# Fitting a nanobody to a hemerythrin-like domain

A helical surface that mixes greasy side chains with charged ones poses a chemical problem: a binder must cover the hydrophobic parts without stranding polar groups away from water or a hydrogen-bond partner. Here the surface belongs to a hemerythrin-like domain-containing protein from Ignavibacteriota, and the binder is a nanobody (VHH). All structures and binding effects below are computed predictions, not experimental findings.

Target sequence: MQFLEWNDTYNIGVKEIDNQHRGLFDIISKLFTSRMVEPDGKYFFLTLNKFAEYAQVHFSTEERYMQEAQYPKFEEHQREHNLFIAQVLQYVREVQNKKPDIENKTLVFLKEWYLAHILGTDRDLEIFFKTKGFK

Starting nanobody: EVQLVESGGGTVQPGGSLRLSCEVSGTSVGNARSGWDRQAPGKQRELVATIYIAGVILYADSVKGRFAISRDKDKNTVYLEMNNLKPEDTAVYYCDVMIINPRRRYARRSWGQGTQVTVSS

Folding the sequences together gives this model.
Amino acid sequence: MQFLEWNDTYNIGVKEIDNQHRGLFDIISKLFTSRMVEPDGKYFFLTLNKFAEYAQVHFSTEERYMQEAQYPKFEEHQREHNLFIAQVLQYVREVQNKKPDIENKTLVFLKEWYLAHILGTDRDLEIFFKTKGFK
Amino acid sequence: EVQLVESGGGTVQPGGSLRLSCEVSGTSVGNARSGWDRQAPGKQRELVATIYIAGVILYADSVKGRFAISRDKDKNTVYLEMNNLKPEDTAVYYCDVMIINPRRRYARRSWGQGTQVTVSS
Repeated sequence: MQFLEWNDTYNIGVKEIDNQHRGLFDIISKLFTSRMVEPDGKYFFLTLNKFAEYAQVHFSTEERYMQEAQYPKFEEHQREHNLFIAQVLQYVREVQNKKPDIENKTLVFLKEWYLAHILGTDRDLEIFFKTKGFK
Repeated sequence: EVQLVESGGGTVQPGGSLRLSCEVSGTSVGNARSGWDRQAPGKQRELVATIYIAGVILYADSVKGRFAISRDKDKNTVYLEMNNLKPEDTAVYYCDVMIINPRRRYARRSWGQGTQVTVSS
């Protein structure tokens, strides 16, 4: 099972954010192959925790840029980040508790969310940053 | 062309219930992320509930346990069941769908016109 192929059109034009989007992409890709590496679930659990930590750092970075630029949709965007983190932390607990089929459910959600966020919510951010001259 | 028509709004007393409907045309609700947002007078639009294509549901903390989002693929309709309504739930409620096309590398969000919910004592 493969996550996605990277595409440079996923970049929004702010270097720090784009680097972190690639970092998130790479960690999710490792989650998708994790059961082939160590099928007992320990690698998946550790990698999911690493993903959750990196996502929080990345969201803080995005939110800092949004606040500095006075992004009008900041609160909507931040709420999407907060809901996502809450759901990922719930999945971490369910993986730790070995809930049935939880690894597949996690992967399906992460893929759908990543695409919706990058191609949808962050596209609005890209358009706004271009009007402000951010690079 | 995606079109969304909300209905089911109205005025209720605190503690009351309402069911909002969003009839969708131009796409299948089974192939789109669907959701409800709301906007109270003088406030920013806020997310209320989202149902992902895969069936994962997320709620804003302010409505969790009181509201339920669902969809009916046969009627191509998204629902929001609202229970134990409070005055702070007074807002215009908008439904949306987002179509994600990974091969074309785009996502497109469409909104309805909104339906008014008023909770008055």

Numbering runs sequentially along each chain rather than by an antibody scheme. Initially, the nanobody's CDR2 loop region meets target L83, Q87, V108, F109, E112 and W113, while CDR3 reaches target N7, Y10, L115, A116 and L119. Every edit is made on the current lead, the best nanobody so far.

## Design 1: I53->F

Q: Would I53->F leave the nanobody binding any differently from the starting design?

A: Yes, more weakly, by prediction, so the edit is dropped. In CDR2, I53 rests against target E112 and hydrogen-bonds to it through the backbone. With phenylalanine, no reliable binding pose emerges. The rigid ring may fit poorly here, though that is an inference.

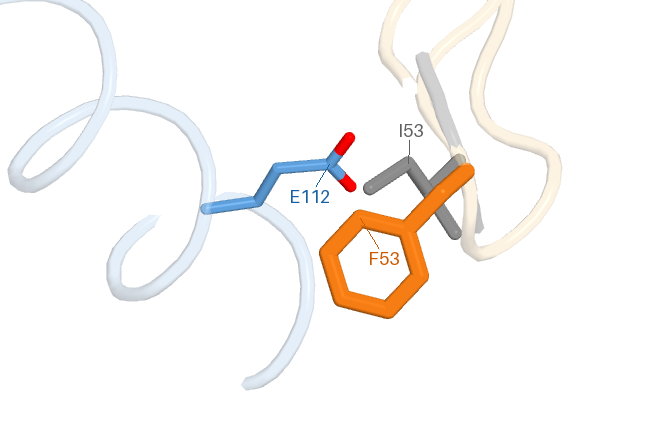
The I53->F edit beside target E112, with the old side chain gray, the new one orange and the target residue blue. These views use one predicted model apiece and draw its polar contacts as dashes; only those that persist from model to model count as bonds in the text.

## Design 2: Y59->F

Q: How does the Y59->F variant bind compared with the current lead?

A: About equally in the model, and the lead is unchanged. This CDR2 residue only grazes target L83 with either ring, so its hydroxyl appears to contribute little.

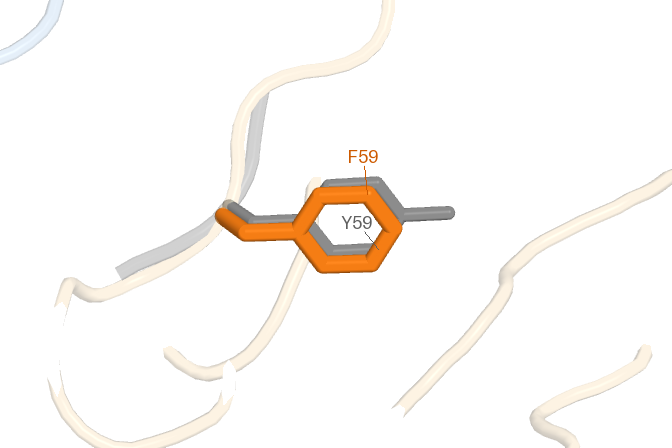
The Y59->F edit, with no target residue near enough to be drawn.

## Design 3: Y52->M and V56->W

Q: Could Y52->M with V56->W cost the nanobody some of its grip?

A: Yes, the predicted grip loosens, and neither edit is kept. In CDR2, Y52 lies against target F109, E112 and W113, and V56 against target Q87 and F109. The variant cannot be placed with confidence. Losing a flat ring at 52 or crowding position 56 could each be responsible.

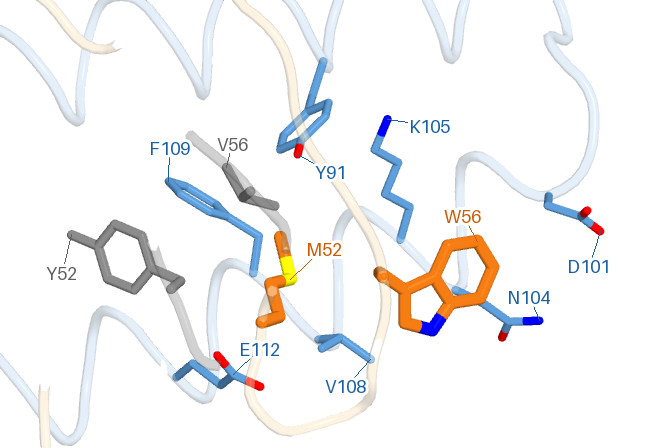
Y52->M and V56->W, with target residues including Y91, V108, F109 and E112.

## Design 4: I100->H and A107->K

Q: Relative to the current lead, is the variant with I100->H and A107->K a tighter or a looser binder?

A: Far looser, as computed, and both edits are discarded. In CDR3, I100 covers target L115 and A116, while A107 touches target L119. No dependable pose remains afterward. A polar ring and a long, charged side chain are plausibly poor partners for this nonpolar patch.

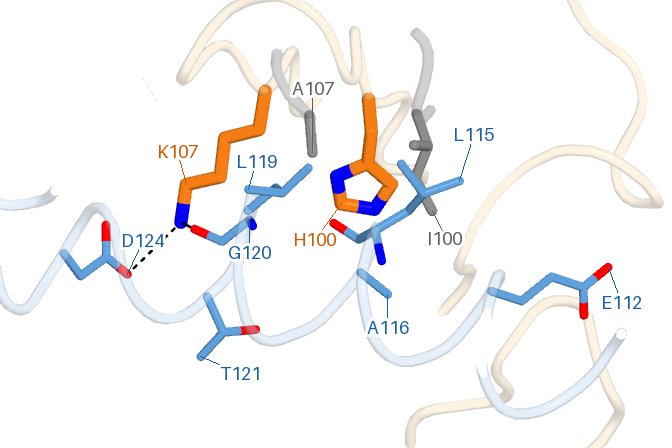
I100->H and A107->K, with target residues including L115, A116 and L119.

## Design 5: Y52->F and Y106->F

Q: Is binding preserved, improved, or reduced following Y52->F and Y106->F?

A: Predicted binding is reduced, so the lead stands. Each edit removes a hydroxyl, and the resulting pose is uncertain. Binder Y52 sits against target F109, E112 and W113, whereas Y106 in CDR3 merely brushes target L119. That makes position 52 the likelier cause, without isolating it.

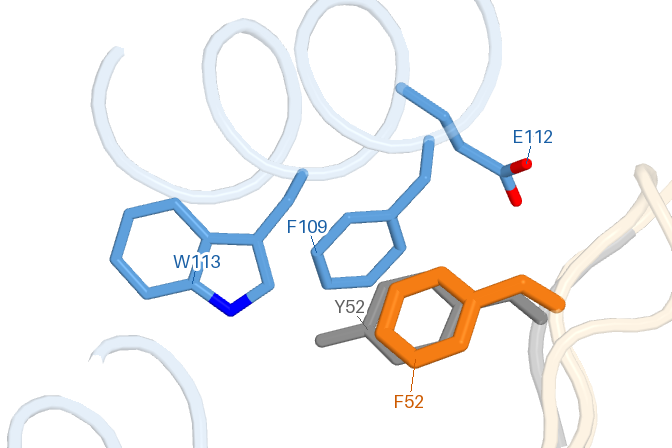
Y52->F beside target F109, E112 and W113.

## Design 6: A54->S and I100->V

Q: Any binding penalty from A54->S with I100->V?

A: None; the model gives a bonus, and this becomes the current lead. In CDR2, A54 touches target V108 and makes a backbone hydrogen bond to target E112. Serine gives up the V108 contact, keeps the backbone bond and also offers its hydroxyl to E112. In CDR3, valine covers target L115 and A116 as isoleucine does. Elsewhere, binder L58 loses contact with target L83. Pairing a hydroxyl with a carboxylate may explain the gain, but the edits are only tested together.

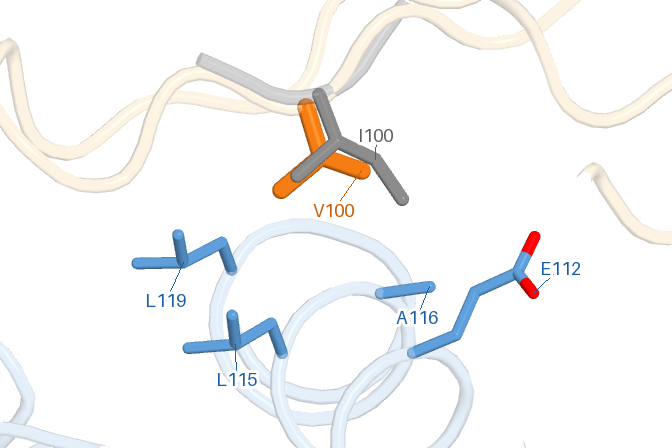
I100->V beside target E112, L115, A116 and L119.

## Design 7: L58->A and Y59->R

Q: Would L58->A with Y59->R make binding any different from that of the current lead?

A: Yes, it is predicted to be weaker, and the pair is dropped. In CDR2, L58 leans on target Q87 and Y59 skims target L83; neither replacement holds a steady contact. Binder M98 also leaves target A116, and binder R105 lets go of target N7. These distant losses suggest that a change at this edge can unsettle CDR3.

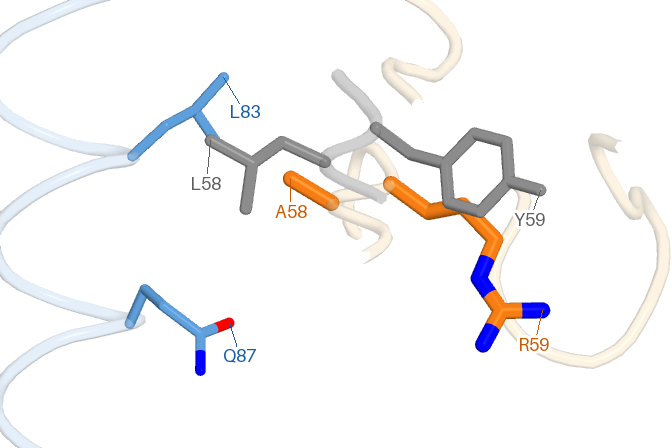
L58->A and Y59->R beside target L83 and Q87.

## Design 8: Y52->F and S54->T

Q: How does the variant with Y52->F and S54->T bind compared with the current lead?

A: Far more weakly, by prediction, so neither edit survives. Binder Y52 contacts target F109, E112 and W113, and binder S54 hydrogen-bonds to that same E112. The variant finds no convincing pose. Removing a hydroxyl and adding a methyl nearby may spoil the fit around the glutamate.

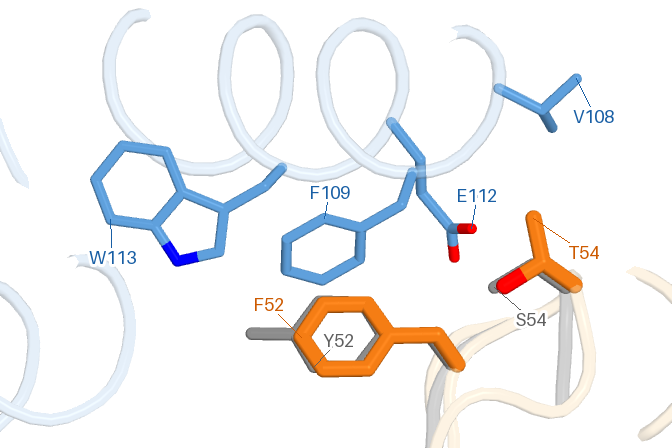
Y52->F and S54->T beside target V108, F109, E112 and W113.

## Design 9: I53->V

Q: Could I53->V cost the nanobody some of its grip?

A: No, the modelled grip stays about the same, and the lead retains I53. Valine preserves both the packing against target E112 and the backbone hydrogen bond to it. This CDR2 position seems to accept a smaller branched side chain more readily than the ring of design 1.

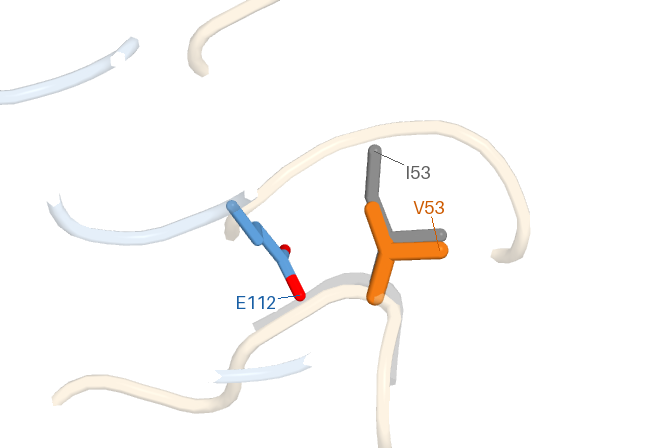
I53->V beside target E112.

## Design 10: R33->Y and Y106->R

Q: Relative to the current lead, do R33->Y and Y106->R give a tighter or a looser binder?

A: Tighter in the prediction, and both edits are carried forward. In CDR1, R33 forms a salt bridge with target E80. Tyrosine trades this for packing against target E112 and A116 and a hydrogen bond to the E112 backbone. Binder position 106 stays peripheral, brushing target L119 and now R123.

Other contacts shift too. Binder L58 reaches target F109, binder P102 reaches target L119, and binder R105 bonds to the backbone of target T9. Meanwhile, binder I53 releases target E112, and binder V100 releases target L115. The new tyrosine, able both to cover surface and to donate a hydrogen bond, is a plausible source of the gain, but its effect is not isolated.

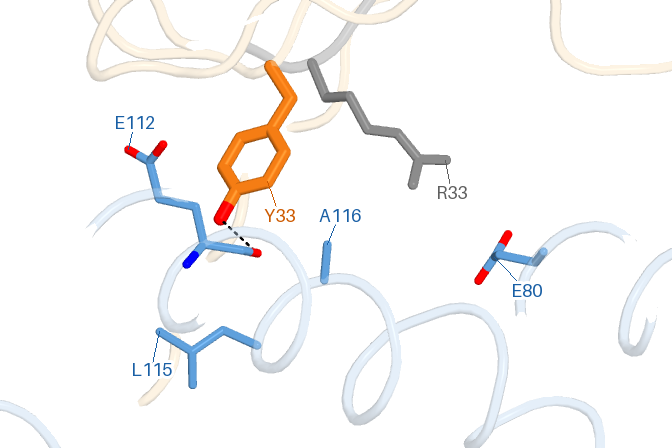
R33->Y beside target E80, E112, L115 and A116.

## Design 11: S54->Y and L58->E

Q: Is binding preserved, improved, or reduced following S54->Y and L58->E?

A: Greatly reduced, as computed, and the lead stands. Beforehand, binder S54 bonds to target E112, and binder L58 lies against target Q87 and F109. The variant adopts a different pose: its Y54 contacts target R22, F25 and D26, with a backbone hydrogen bond to D26, while its E58 scarcely reaches target K30, L46 and T47. A bulky ring at 54, a charge near target F109, or both may disfavor the original site.

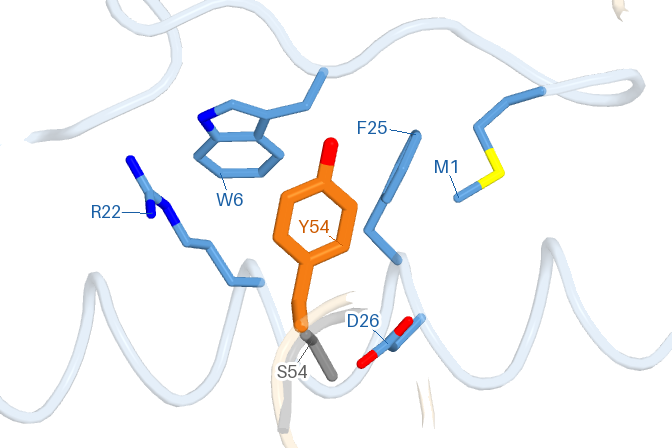
S54->Y, with the old binder laid onto the new pose, near target M1, W6, R22, F25 and D26.

## Design 12: R105->G

Q: Any binding penalty from R105->G?

A: None; it is a predicted bonus, and the variant becomes the current lead. In CDR3, R105 looks well connected: it touches target T9, bonds to the backbones of target T9 and N11, and forms a salt bridge with target E126. Yet its positive charge also sits close to target R123, to which its backbone hydrogen-bonds.

Glycine keeps only that backbone bond. Binder P102 leaves target L119 but gains backbone hydrogen bonds to target N7 and Y10, and the backbone of binder R103 also bonds to N7. Relief of charge repulsion, together with glycine's flexibility, may let the loop settle better.

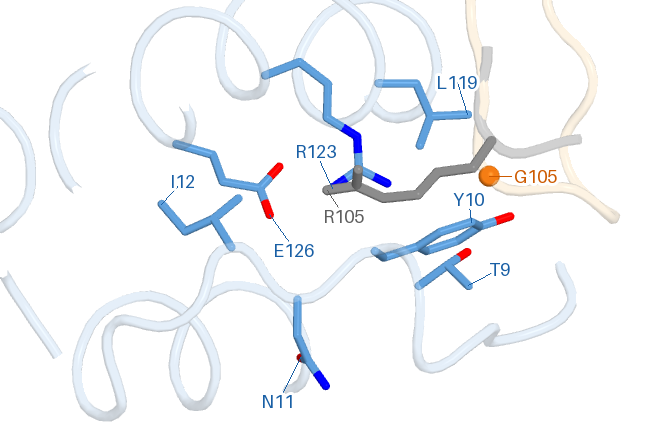
R105->G, with target residues including T9, N11, R123 and E126.

## Design 13: Y52->T and P102->N

Q: Would Y52->T with P102->N leave the nanobody binding any differently from the current lead?

A: Yes, far more weakly in the model, so both are discarded. Binder Y52 covers target F109, E112 and W113, while P102 in CDR3 rests on target L115 and bonds through its backbone to target N7 and Y10. The variant has no trustworthy pose. Threonine may be too short to replace the ring, and asparagine lacks proline's nonpolar, loop-stiffening structure.

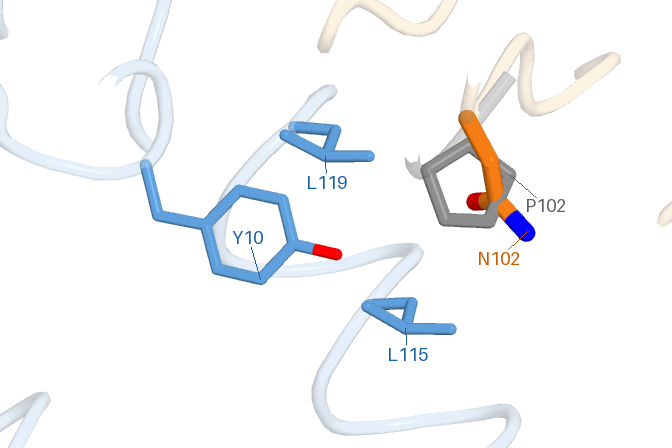
P102->N beside target Y10, L115 and L119.

## Design 14: Y52->K and R103->S

Q: How does the variant with Y52->K and R103->S bind compared with the current lead?

A: It is expected to bind far more weakly, and the lead is unchanged. Lysine replaces the ring that meets target F109, E112 and W113, and no clear pose results. R103 in CDR3 bonds to target N7 through its backbone, which serine could in principle also do. Suspicion therefore falls mainly on position 52, although either edit could contribute.

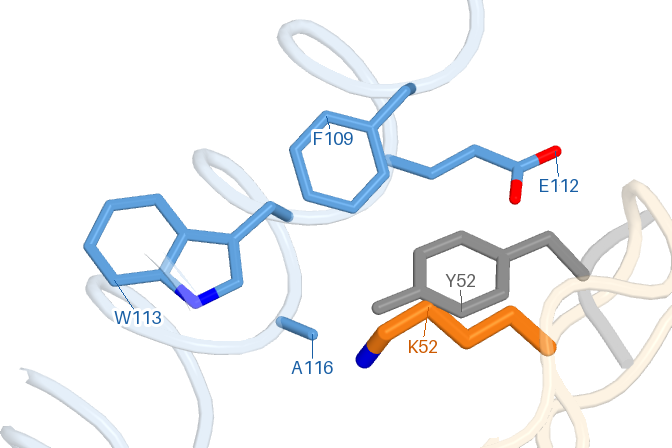
Y52->K beside target F109, E112, W113 and A116.

## Design 15: L58->I

Q: Could L58->I cost the nanobody some of its grip?

A: No, the computed grip is essentially as before, and the lead keeps L58. This CDR2 leucine touches target L83 and Q87, while isoleucine retains only Q87. The L83 contact appears dispensable when a similar hydrophobic side chain remains.

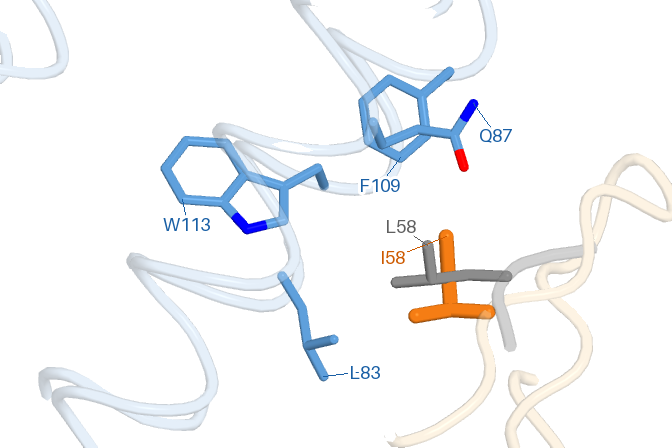
L58->I beside target L83, Q87, F109 and W113.

## Design 16: M98->L

Q: Relative to the current lead, is the M98->L variant a tighter or a looser binder?

A: Neither; predicted affinity is about equal, and M98 stays. Both side chains reach from CDR3 to target A116, suggesting that either nonpolar shape can cover its methyl group.

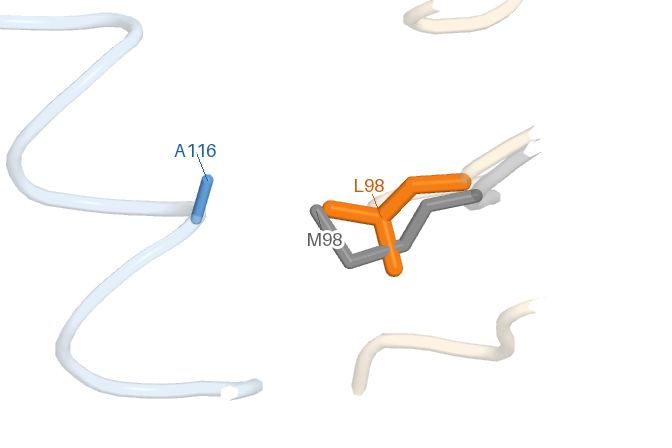
M98->L beside target A116.

## What this target wants from a binder

The best design overall is design 12, carrying R33->Y, A54->S, I100->V, R105->G and Y106->R. It is predicted to bind far better than the start, with moderate confidence in the modelled interface.

Final nanobody: EVQLVESGGGTVQPGGSLRLSCEVSGTSVGNAYSGWDRQAPGKQRELVATIYISGVILYADSVKGRFAISRDKDKNTVYLEMNNLKPEDTAVYYCDVMIVNPRRGRARRSWGQGTQVTVSS

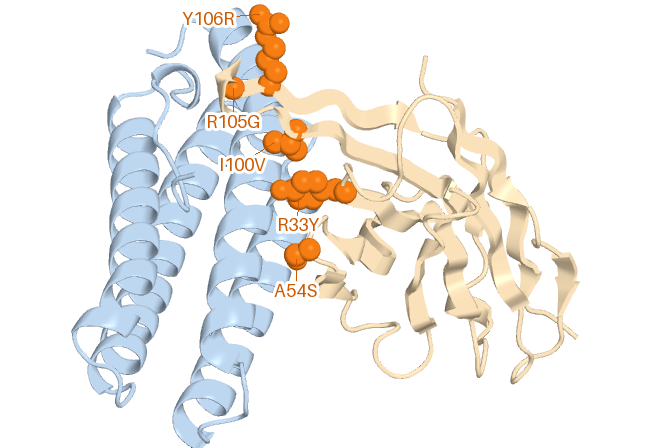
The whole final complex, with the target pale blue, the binder pale orange and side chains that differ from the start as orange spheres.

The predictions favor surrounding target E112 with rings and hydrogen-bond donors: binder Y33 against its backbone, a small hydroxyl at binder 54 for its carboxylate, and binder Y52 extending to target F109 and W113. Every design that replaces Y52 fares worse, although each includes another edit.

They also favor modest nonpolar side chains at binder 56 and 58, facing target F109, L83 and Q87, and at binder 98, 100, 102 and 107, around target L115, A116 and L119. Glycine is preferred to arginine at binder 105, with the CDR3 backbone bonding to target N7, Y10 and R123.

Conservative edits at binder 53, 58, 59 and 98 change little. The predictions disfavor phenylalanine at 53 and, with the caution that paired edits require, extra bulk at 54 or 56, alanine or glutamate at 58, and polar or charged side chains over the target's L115, A116 and L119 patch.